The target is a tail protein from a viral metagenome, possibly just one domain of it.

Target sequence: MADSIRNQILDAVIAALGAITAGATYNRTVNYVSEDLVHWEKLDKNKFDAAFPLDLSETDEQFALYSTATNDIKATLEIMVTYYIWSGVATTRQARGDAVRDVKKAILNDTTILGLVLDIRPMGTEPVVITDHYSVLEIRFEVDYLYDHTAGG

Starting minibinder: SFEAFFEEKAKELEEAESISELRAVQKEFFEYLAEAIAEDPDFFDSALGEVSSFMSNLKEQVEKLFEKSQ

Predicted starting complex, target first:
């Protein structure tokens, strides 16, 4: 049995985040990606920047009646990326802006994600912790995808 | 060329008669892009307009087919 479309999307998000490397395409490097959130004070400093994708609420809409039998349900899934920045000097507005841009560029344009979804949308960003040395961001997306009611996803 | 490929896939989206055909075109388009980006990472930035247009077209065609099935 193949993975659900939902799980394939989340696997692709994890991979896209892990591919963020400073250079021509991105400003920053993501050194650690995990679905298992670790508190930012407890994470080893050599793992920053760190990204923690999380699947949140999902709503379903029956897009076609049972007469078609395939791709008849559209799901809208919210995905939140929690993003950690550490600096031995103060973290900065520019560091946060660069991270947000990198994550949005990686997620909105990933060819694996785009091959799985009907649509993907940025839904906003919040800085939820800012201290002298830490910034913690929540970067939200929605995806629409189609699945067969017979498969459940 | 990518431009010719893009135009061919846009036409295939518009001519598709089922959601399964649309998904097949989507798969072909993004498999091509993944290979092109692996050979030249700068390629994706140059193709962003076409990628955006492809996704908008795909969404439109999906909506049209579901309207017909009602």
């Amino acid at each position: 049995m193949a993975d659900s479309i939902r799980n394939q999307i989340l696997d692709a998000v994890i991979a896209a985040l892990g591919a963020i490397t400073a250079g021509a395409t991105y400003n920053r490097t993501v050194n650690y990606v995990s679905e298992d959130l670790v508190h930012w004070e407890k994470l080893d400093k050599n793992k920053f920047d760190a990204a923690f994708p999380l699947d949140l609420s999902e709503t379903d809409e029956q897009f076609a009646l049972y007469s078609t039998a395939t791709n008849d349900i559209k799901a809208t899934l919210e995905i939140m990326v929690t993003y950690y920045i550490w600096s031995g000097v103060a973290t900065t507005r520019q560091a946060r802006g660069d991270a947000v841009r990198d994550v949005k560029k990686a997620i909105l344009n990933d060819t694996t994600i785009l091959g799985l979804v009907l649509d993907i949308r940025p839904m906003g960003t919040e800085p939820v912790v800012i201290t002298d040395h830490y910034s913690v961001l929540e970067i939200r997306f929605e995806v629409d995808y189609l699945y067969d009611h017979t498969a459940g996803g | 060329s990518f431009e010719a490929f893009f135009e061919e896939k846009a036409k295939e989206l518009e001519e598709a008669e089922s959601i399964s055909e649309l998904r097949a075109v989507q798969k072909e388009f993004f498999e091509y892009l993944a290979e092109a980006i692996a050979e030249d990472p700068d390629f994706f930035d140059s193709a962003l307009g076409e990628v955006s247009s492809f996704m908008s077209n795909l969404k439109e065609q999906v909506e049209k087919l579901f309207e017909k099935s009602q």

Every structure and binding effect here comes from predicting and assessing the complex by computer, not from measurement.

The first mutant pairs p.Ala34His in the binder's helix 2 with p.Met55Tyr in helix 3, and is predicted to bind much more weakly than the starting design. His34 hydrogen-bonds to target Thr111, and Tyr55 to the backbone of target Leu114 and Val117, where methionine simply packed. But binder Asp45 loses its salt bridge to target Lys105, and binder Leu48 leaves target Asn109. The larger side chains may disturb the fit. The start remains the reference, the best design so far and the base for further edits.

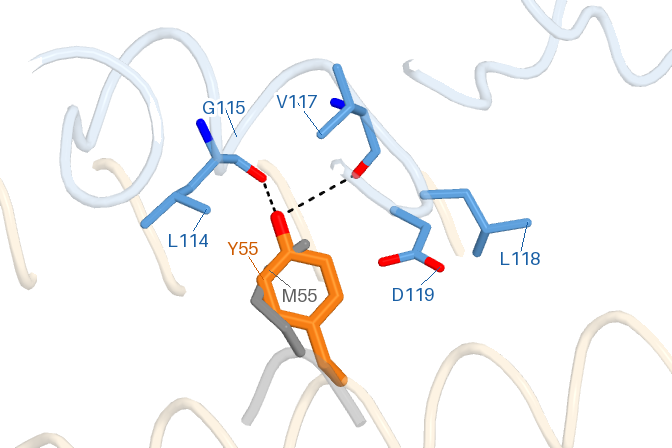
The p.Met55Tyr edit, with the old side chain gray, the new one orange, and target residues including Leu114, Val117 and Leu118 blue. In every panel, a dashed line is a polar contact in that particular model; a bond that most other predictions lack is treated as absent in the text.

In helix 3, p.Val62Ile is expected to leave binding about the same. Isoleucine rests against target Phe63 and Leu118 just as valine does, so its extra carbon seems to add little. The edit is not kept.

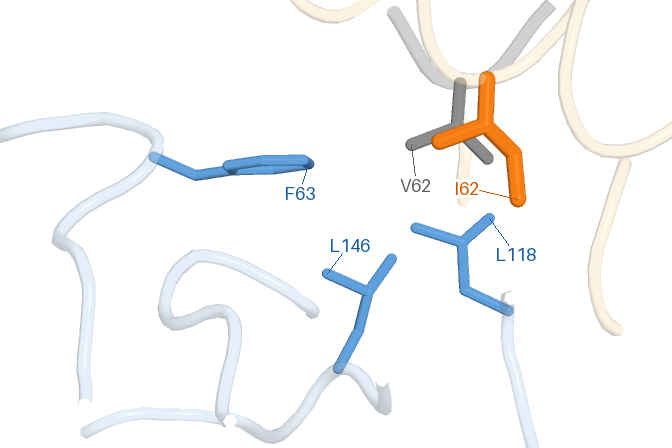
The p.Val62Ile edit beside target Phe63, Leu118 and Leu146.

Combining p.Val51Tyr and p.Glu63Asp, both in helix 3, is expected to hurt badly. Valine only grazes target Leu114, whereas tyrosine packs against it and hydrogen-bonds to target Asn109. Meanwhile, the shorter Asp63 gives up a faint contact with target Phe63, and binder Asp45 and Leu48 again lose their partners. The ring may crowd that region, though either edit could be responsible.

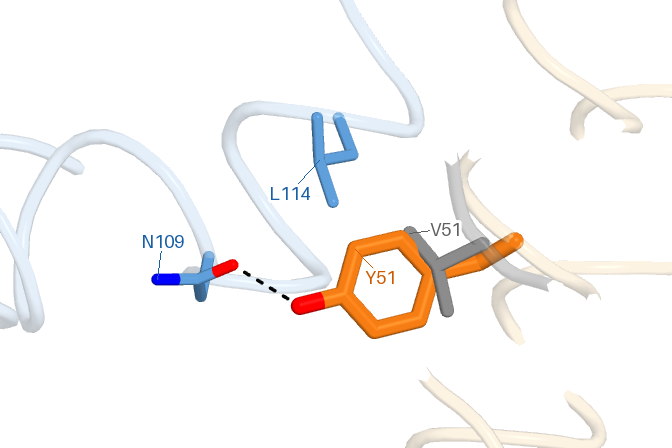
The p.Val51Tyr edit with target Asn109 and Leu114.

A mutant carrying p.Gln26Tyr, p.Leu33Thr and p.Lys59Leu is predicted to bind far more weakly. It cannot be placed reliably on the target, so only the old contacts offer clues. In helix 2, Gln26 hydrogen-bonds to the backbone of target Leu114, Gly115 and Val117, and Leu33 leans on target Thr111. In helix 3, Lys59 pairs with target Asp119. Tyrosine probably cannot reproduce the amide's bonds, and leucine has no charge to offer.

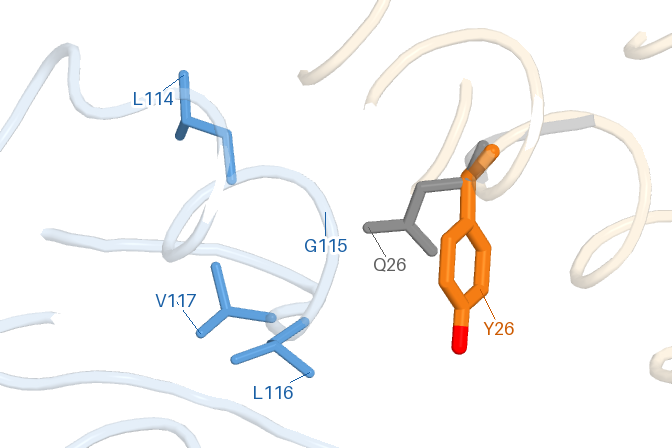
The p.Gln26Tyr edit, laid onto the reference's pose, near target Leu114 through Val117.

Together, p.Ile37Pro and p.Leu48Phe are expected to hurt a great deal. Pro37 loses isoleucine's light touch on target Thr111, and Phe48 only brushes target Asn109, where leucine packed. Binder Phe44 also leaves Asn109, and the salt bridge to target Lys105 disappears. Proline may disrupt helix 2, or the new ring on helix 3 may fit poorly.

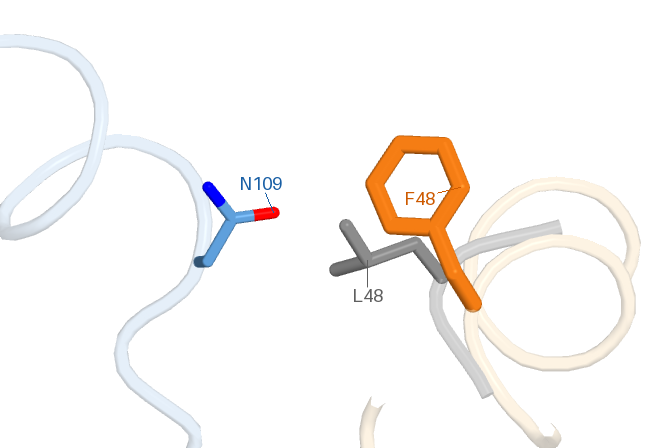
The p.Leu48Phe edit next to target Asn109.

With p.Leu33Phe and p.Val62Ile, the binder is predicted to bind more weakly. Both positions keep their target partners, Thr111 for position 33 and Phe63 and Leu118 for position 62. Since p.Val62Ile alone is about neutral, suspicion falls on the phenylalanine, although the contacts do not show why.

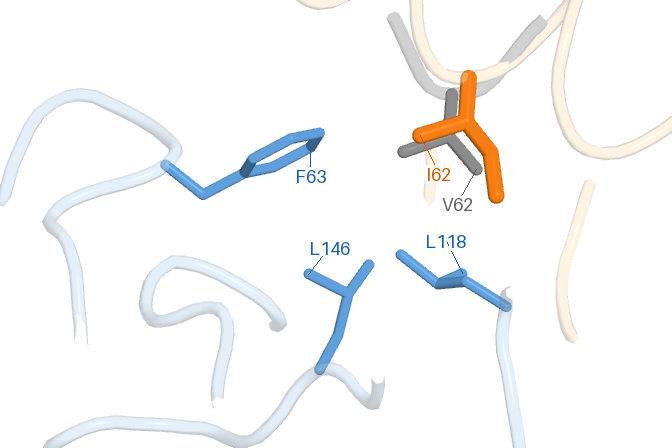
Target Phe63, Leu118 and Leu146 around the p.Val62Ile edit.

The pair p.Gln26Leu and p.Val51Leu is expected to hurt severely, and yields no dependable binding arrangement. Leucine is close to glutamine in size, but its side chain cannot hydrogen-bond to the target backbone. That is a plausible cause, though extra bulk at binder position 51, beside target Leu114, may contribute.

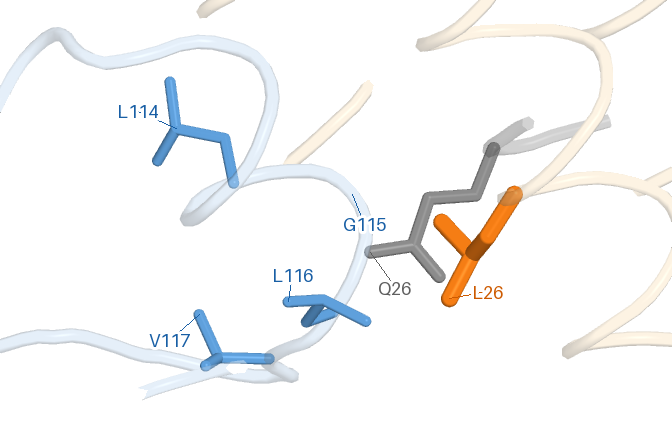
The p.Gln26Leu edit alongside target Leu114 through Val117.

Near the end of helix 3, p.Phe66Leu is expected to help. Phenylalanine packs against target Phe63 and Ala64, while leucine lightly touches target Phe63, Thr70, Asp72 and Leu146. On helix 2, Ile19 moves from target Asn71 to Asp72 and Leu146, and binder Arg23 bonds to the backbone of that leucine. The smaller side chain may let this end settle better, even though binder Asp45 loses its salt bridge and Leu48 its packing. This mutant becomes the reference.

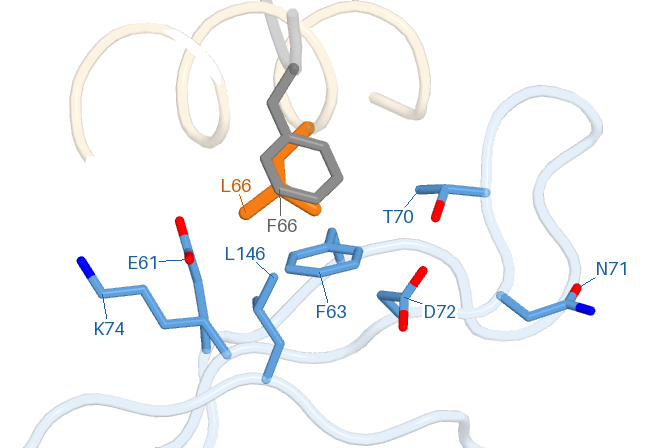
The p.Phe66Leu edit among target residues including Phe63, Thr70, Asp72 and Leu146.

Adding p.Val51Met, p.Lys59Glu and p.Val62Leu along helix 3 gives a mutant predicted to bind more tightly. Met51 packs against target Leu114, which valine hardly reached, and Leu62 keeps target Leu118 while trading Leu146 for Phe63. Glu59 loses the salt bridge to target Asp119. The whole binder shifts, with its Arg23 now bonding to the backbone of target Leu116. Better hydrophobic packing may outweigh the lost charge pair, but no single edit can be credited. All three carry forward.

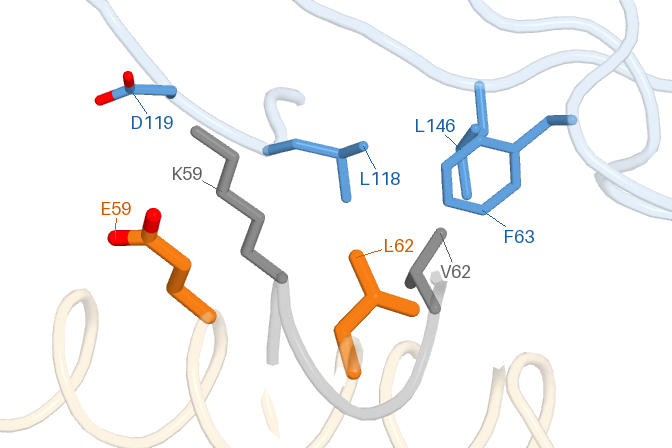
The p.Val62Leu and p.Lys59Glu edits with target Phe63, Leu118, Asp119 and Leu146.

Much weaker binding is predicted for p.Phe30Met with p.Leu62Tyr, and the mutant's placement is uncertain. In the reference, Phe30 on helix 2 covers target Thr111, Leu114 and Gly115, while Leu62 meets target Phe63 and Leu118. Losing a broad ring at one site, or adding a bulky, partly polar one at the other, could spoil that packing.

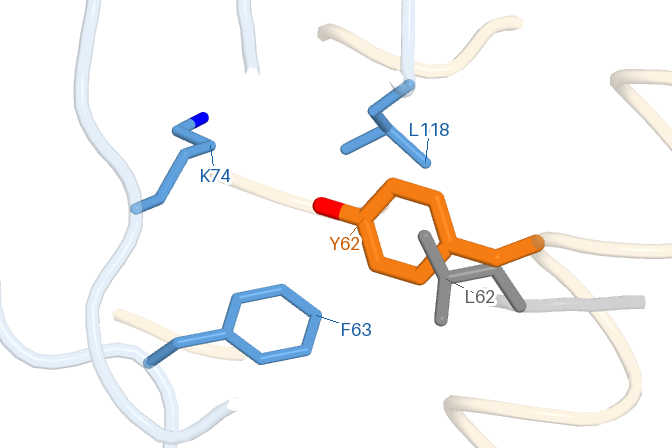
The p.Leu62Tyr edit near target Phe63, Lys74 and Leu118.

The combination of p.Leu58Phe and p.Glu59Lys is expected to help. In helix 3, Leu58 has no consistent partner, but phenylalanine reaches target Leu118. Restoring Lys59 recovers the salt bridge with target Asp119 and removes a like charge from its vicinity. Both changes make chemical sense, though their shares cannot be separated. This is the new reference.

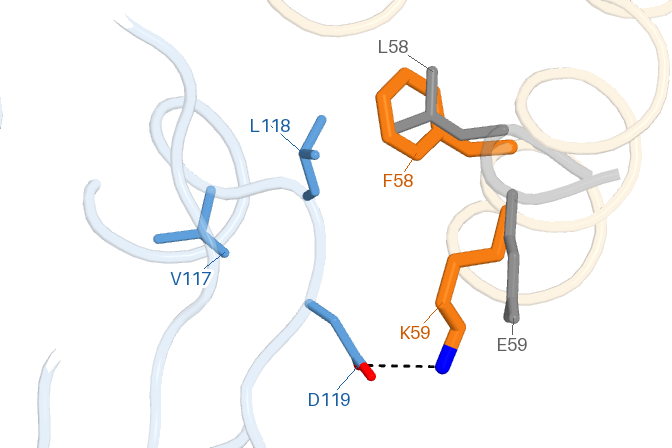
The p.Glu59Lys and p.Leu58Phe edits with target Val117, Leu118 and Asp119.

A mutant with p.Ser20Ala, p.Phe30Asn and p.Phe44Trp is predicted to bind far more weakly, and its position on the target is unresolved. Beforehand, Ser20 on helix 2 skims target Thr70 and Asn71, and Phe44 on helix 3 sits against target Thr25, Lys105 and Asn109. Enlarging that ring or replacing binder Phe30 with a small polar group could each be costly.

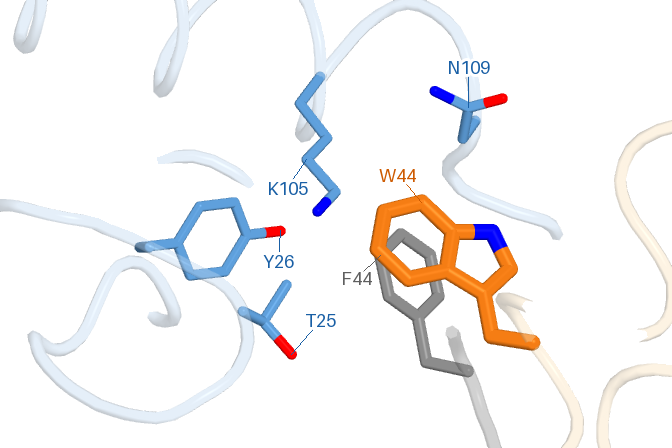
The p.Phe44Trp edit beside target Thr25, Tyr26, Lys105 and Asn109.

On its own, p.Met55Glu is expected to hurt. Glutamate still lies against target Leu114, but binder Met51, a helical turn away, no longer does. A charged group is probably a poor match for this hydrophobic patch.

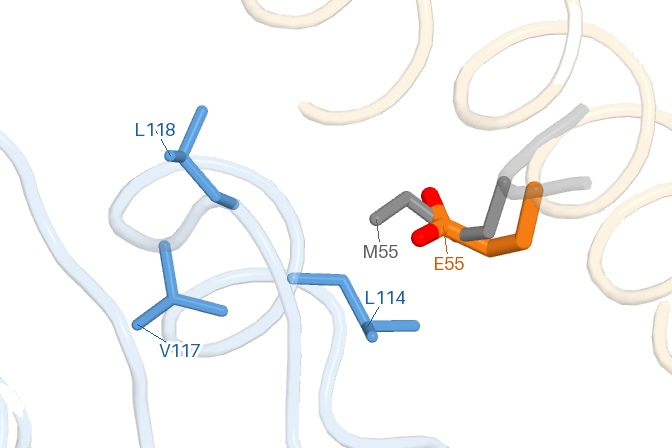
The p.Met55Glu edit with target Leu114, Val117 and Leu118.

After p.Gln26Asn, the binder is predicted to bind much more weakly. Asparagine keeps the hydrogen bond to the backbone of target Leu114 but loses the one to Val117 and the packing against Gly115. Binder Arg23 also switches from target Leu116 to Asn71. The amide is the same and the side chain just one carbon shorter, which suggests that reach matters as well as chemistry.

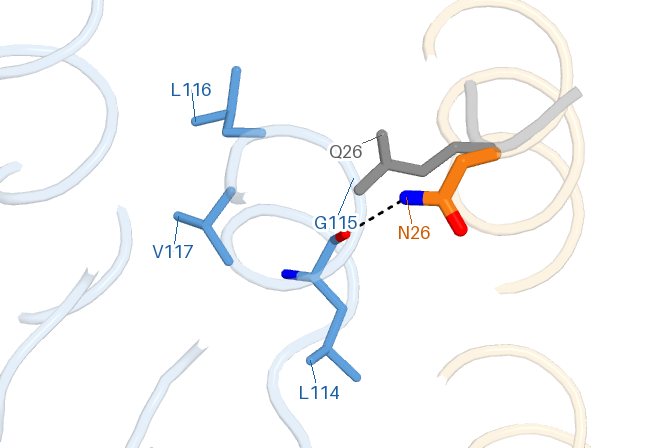
The p.Gln26Asn edit facing target Leu114 through Val117.

Making p.Arg23Met and p.Phe44Trp together is expected to hurt greatly. Met23 exchanges arginine's hydrogen bond to the backbone of target Leu116 for packing against target Asn71 and Leu146. Trp44 retains phenylalanine's partners, adds target Tyr26 and bonds to the backbone of target Asn109. The lost arginine bond may matter, or tryptophan may be too bulky despite its added contacts.

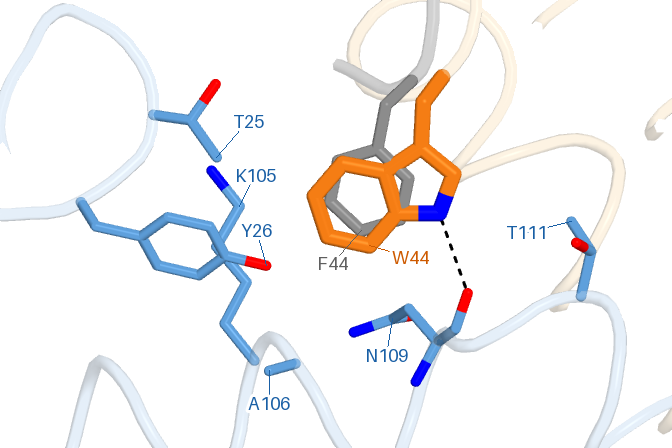
The p.Phe44Trp edit amid target residues including Thr25, Tyr26, Lys105 and Asn109.

Predicted binding is essentially unchanged by p.Ser20Ile. Serine makes only glancing contact with the target loop at Thr70 and Asn71, and isoleucine finds no lasting partner, so this position appears peripheral. The reference keeps its serine.

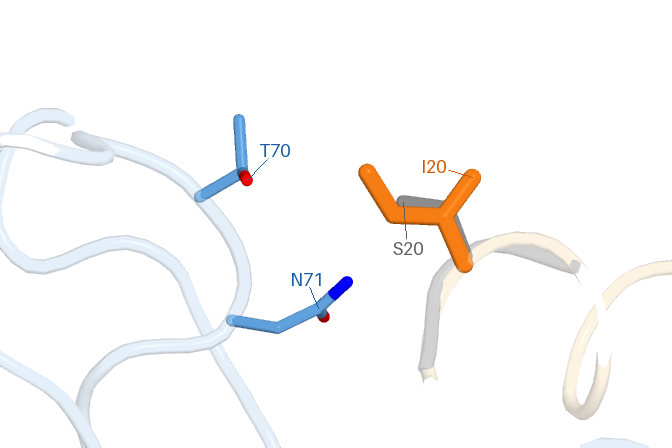
The p.Ser20Ile edit near target Thr70 and Asn71.

Taken alone, p.Phe30Asn is expected to hurt badly. Asparagine still touches target Thr111, Leu114 and Gly115, but a small amide presumably cannot replace the ring's broad nonpolar face. Binder Met51 also slips from target Leu114 to Asn109, and binder Arg23 from target Leu116 to Asn71.

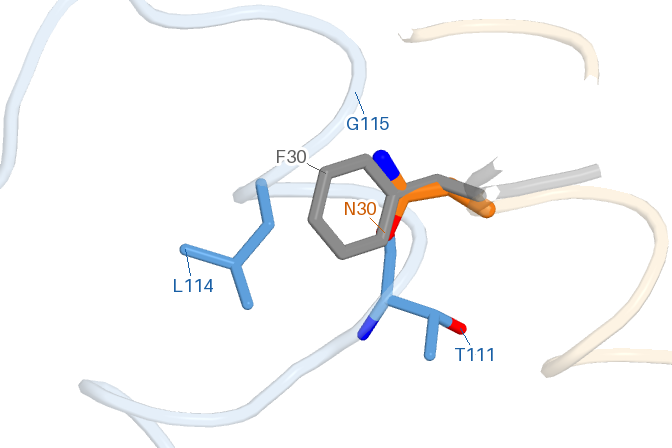
The p.Phe30Asn edit against target Thr111, Leu114 and Gly115.

The best design overall carries p.Val51Met, p.Leu58Phe, p.Val62Leu and p.Phe66Leu. Its interface is modelled with confidence, and it is predicted to bind much more tightly than the start.

Final sequence: SFEAFFEEKAKELEEAESISELRAVQKEFFEYLAEAIAEDPDFFDSALGEMSSFMSNFKEQLEKLLEKSQ

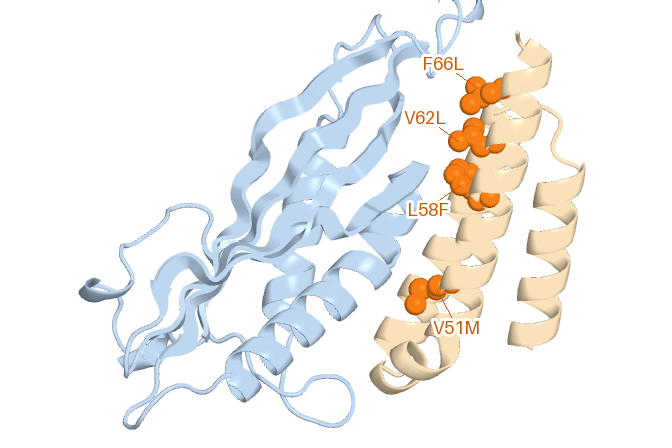
The whole final complex, with the target pale blue, the binder pale orange and the side chains that differ from the start as orange spheres.

The predictions favor a binder centered on the target stretch from Thr111 to Asp119. On binder helix 2, that means glutamine at 26, long enough to hydrogen-bond to the backbone of target Leu114 and Val117, and phenylalanine at 30 to cover the neighboring surface. Binder Arg23 adds a bond to the backbone of target Leu116.

On helix 3, they favor flexible nonpolar methionines at 51 and 55 against target Leu114, phenylalanine at 58 and leucine at 62 against target Leu118, and lysine at 59 opposite target Asp119, though several of these were tested only in combination. Leucine is preferred to phenylalanine at 66, where it joins binder Ile19 on target Phe63. At the other end, binder Phe44, Asp45 and Leu48 supply packing and a negative charge for the target patch of Thr25, Lys105 and Asn109.

The clearest things to avoid in the binder are shortening Gln26, putting a small polar residue at 30 and placing a negative charge at 55. Proline at 37 and larger aromatic side chains at 33, 44, 48, 51, 55 or 62 also fare poorly in the predictions, but always alongside other edits, so those warnings are less certain.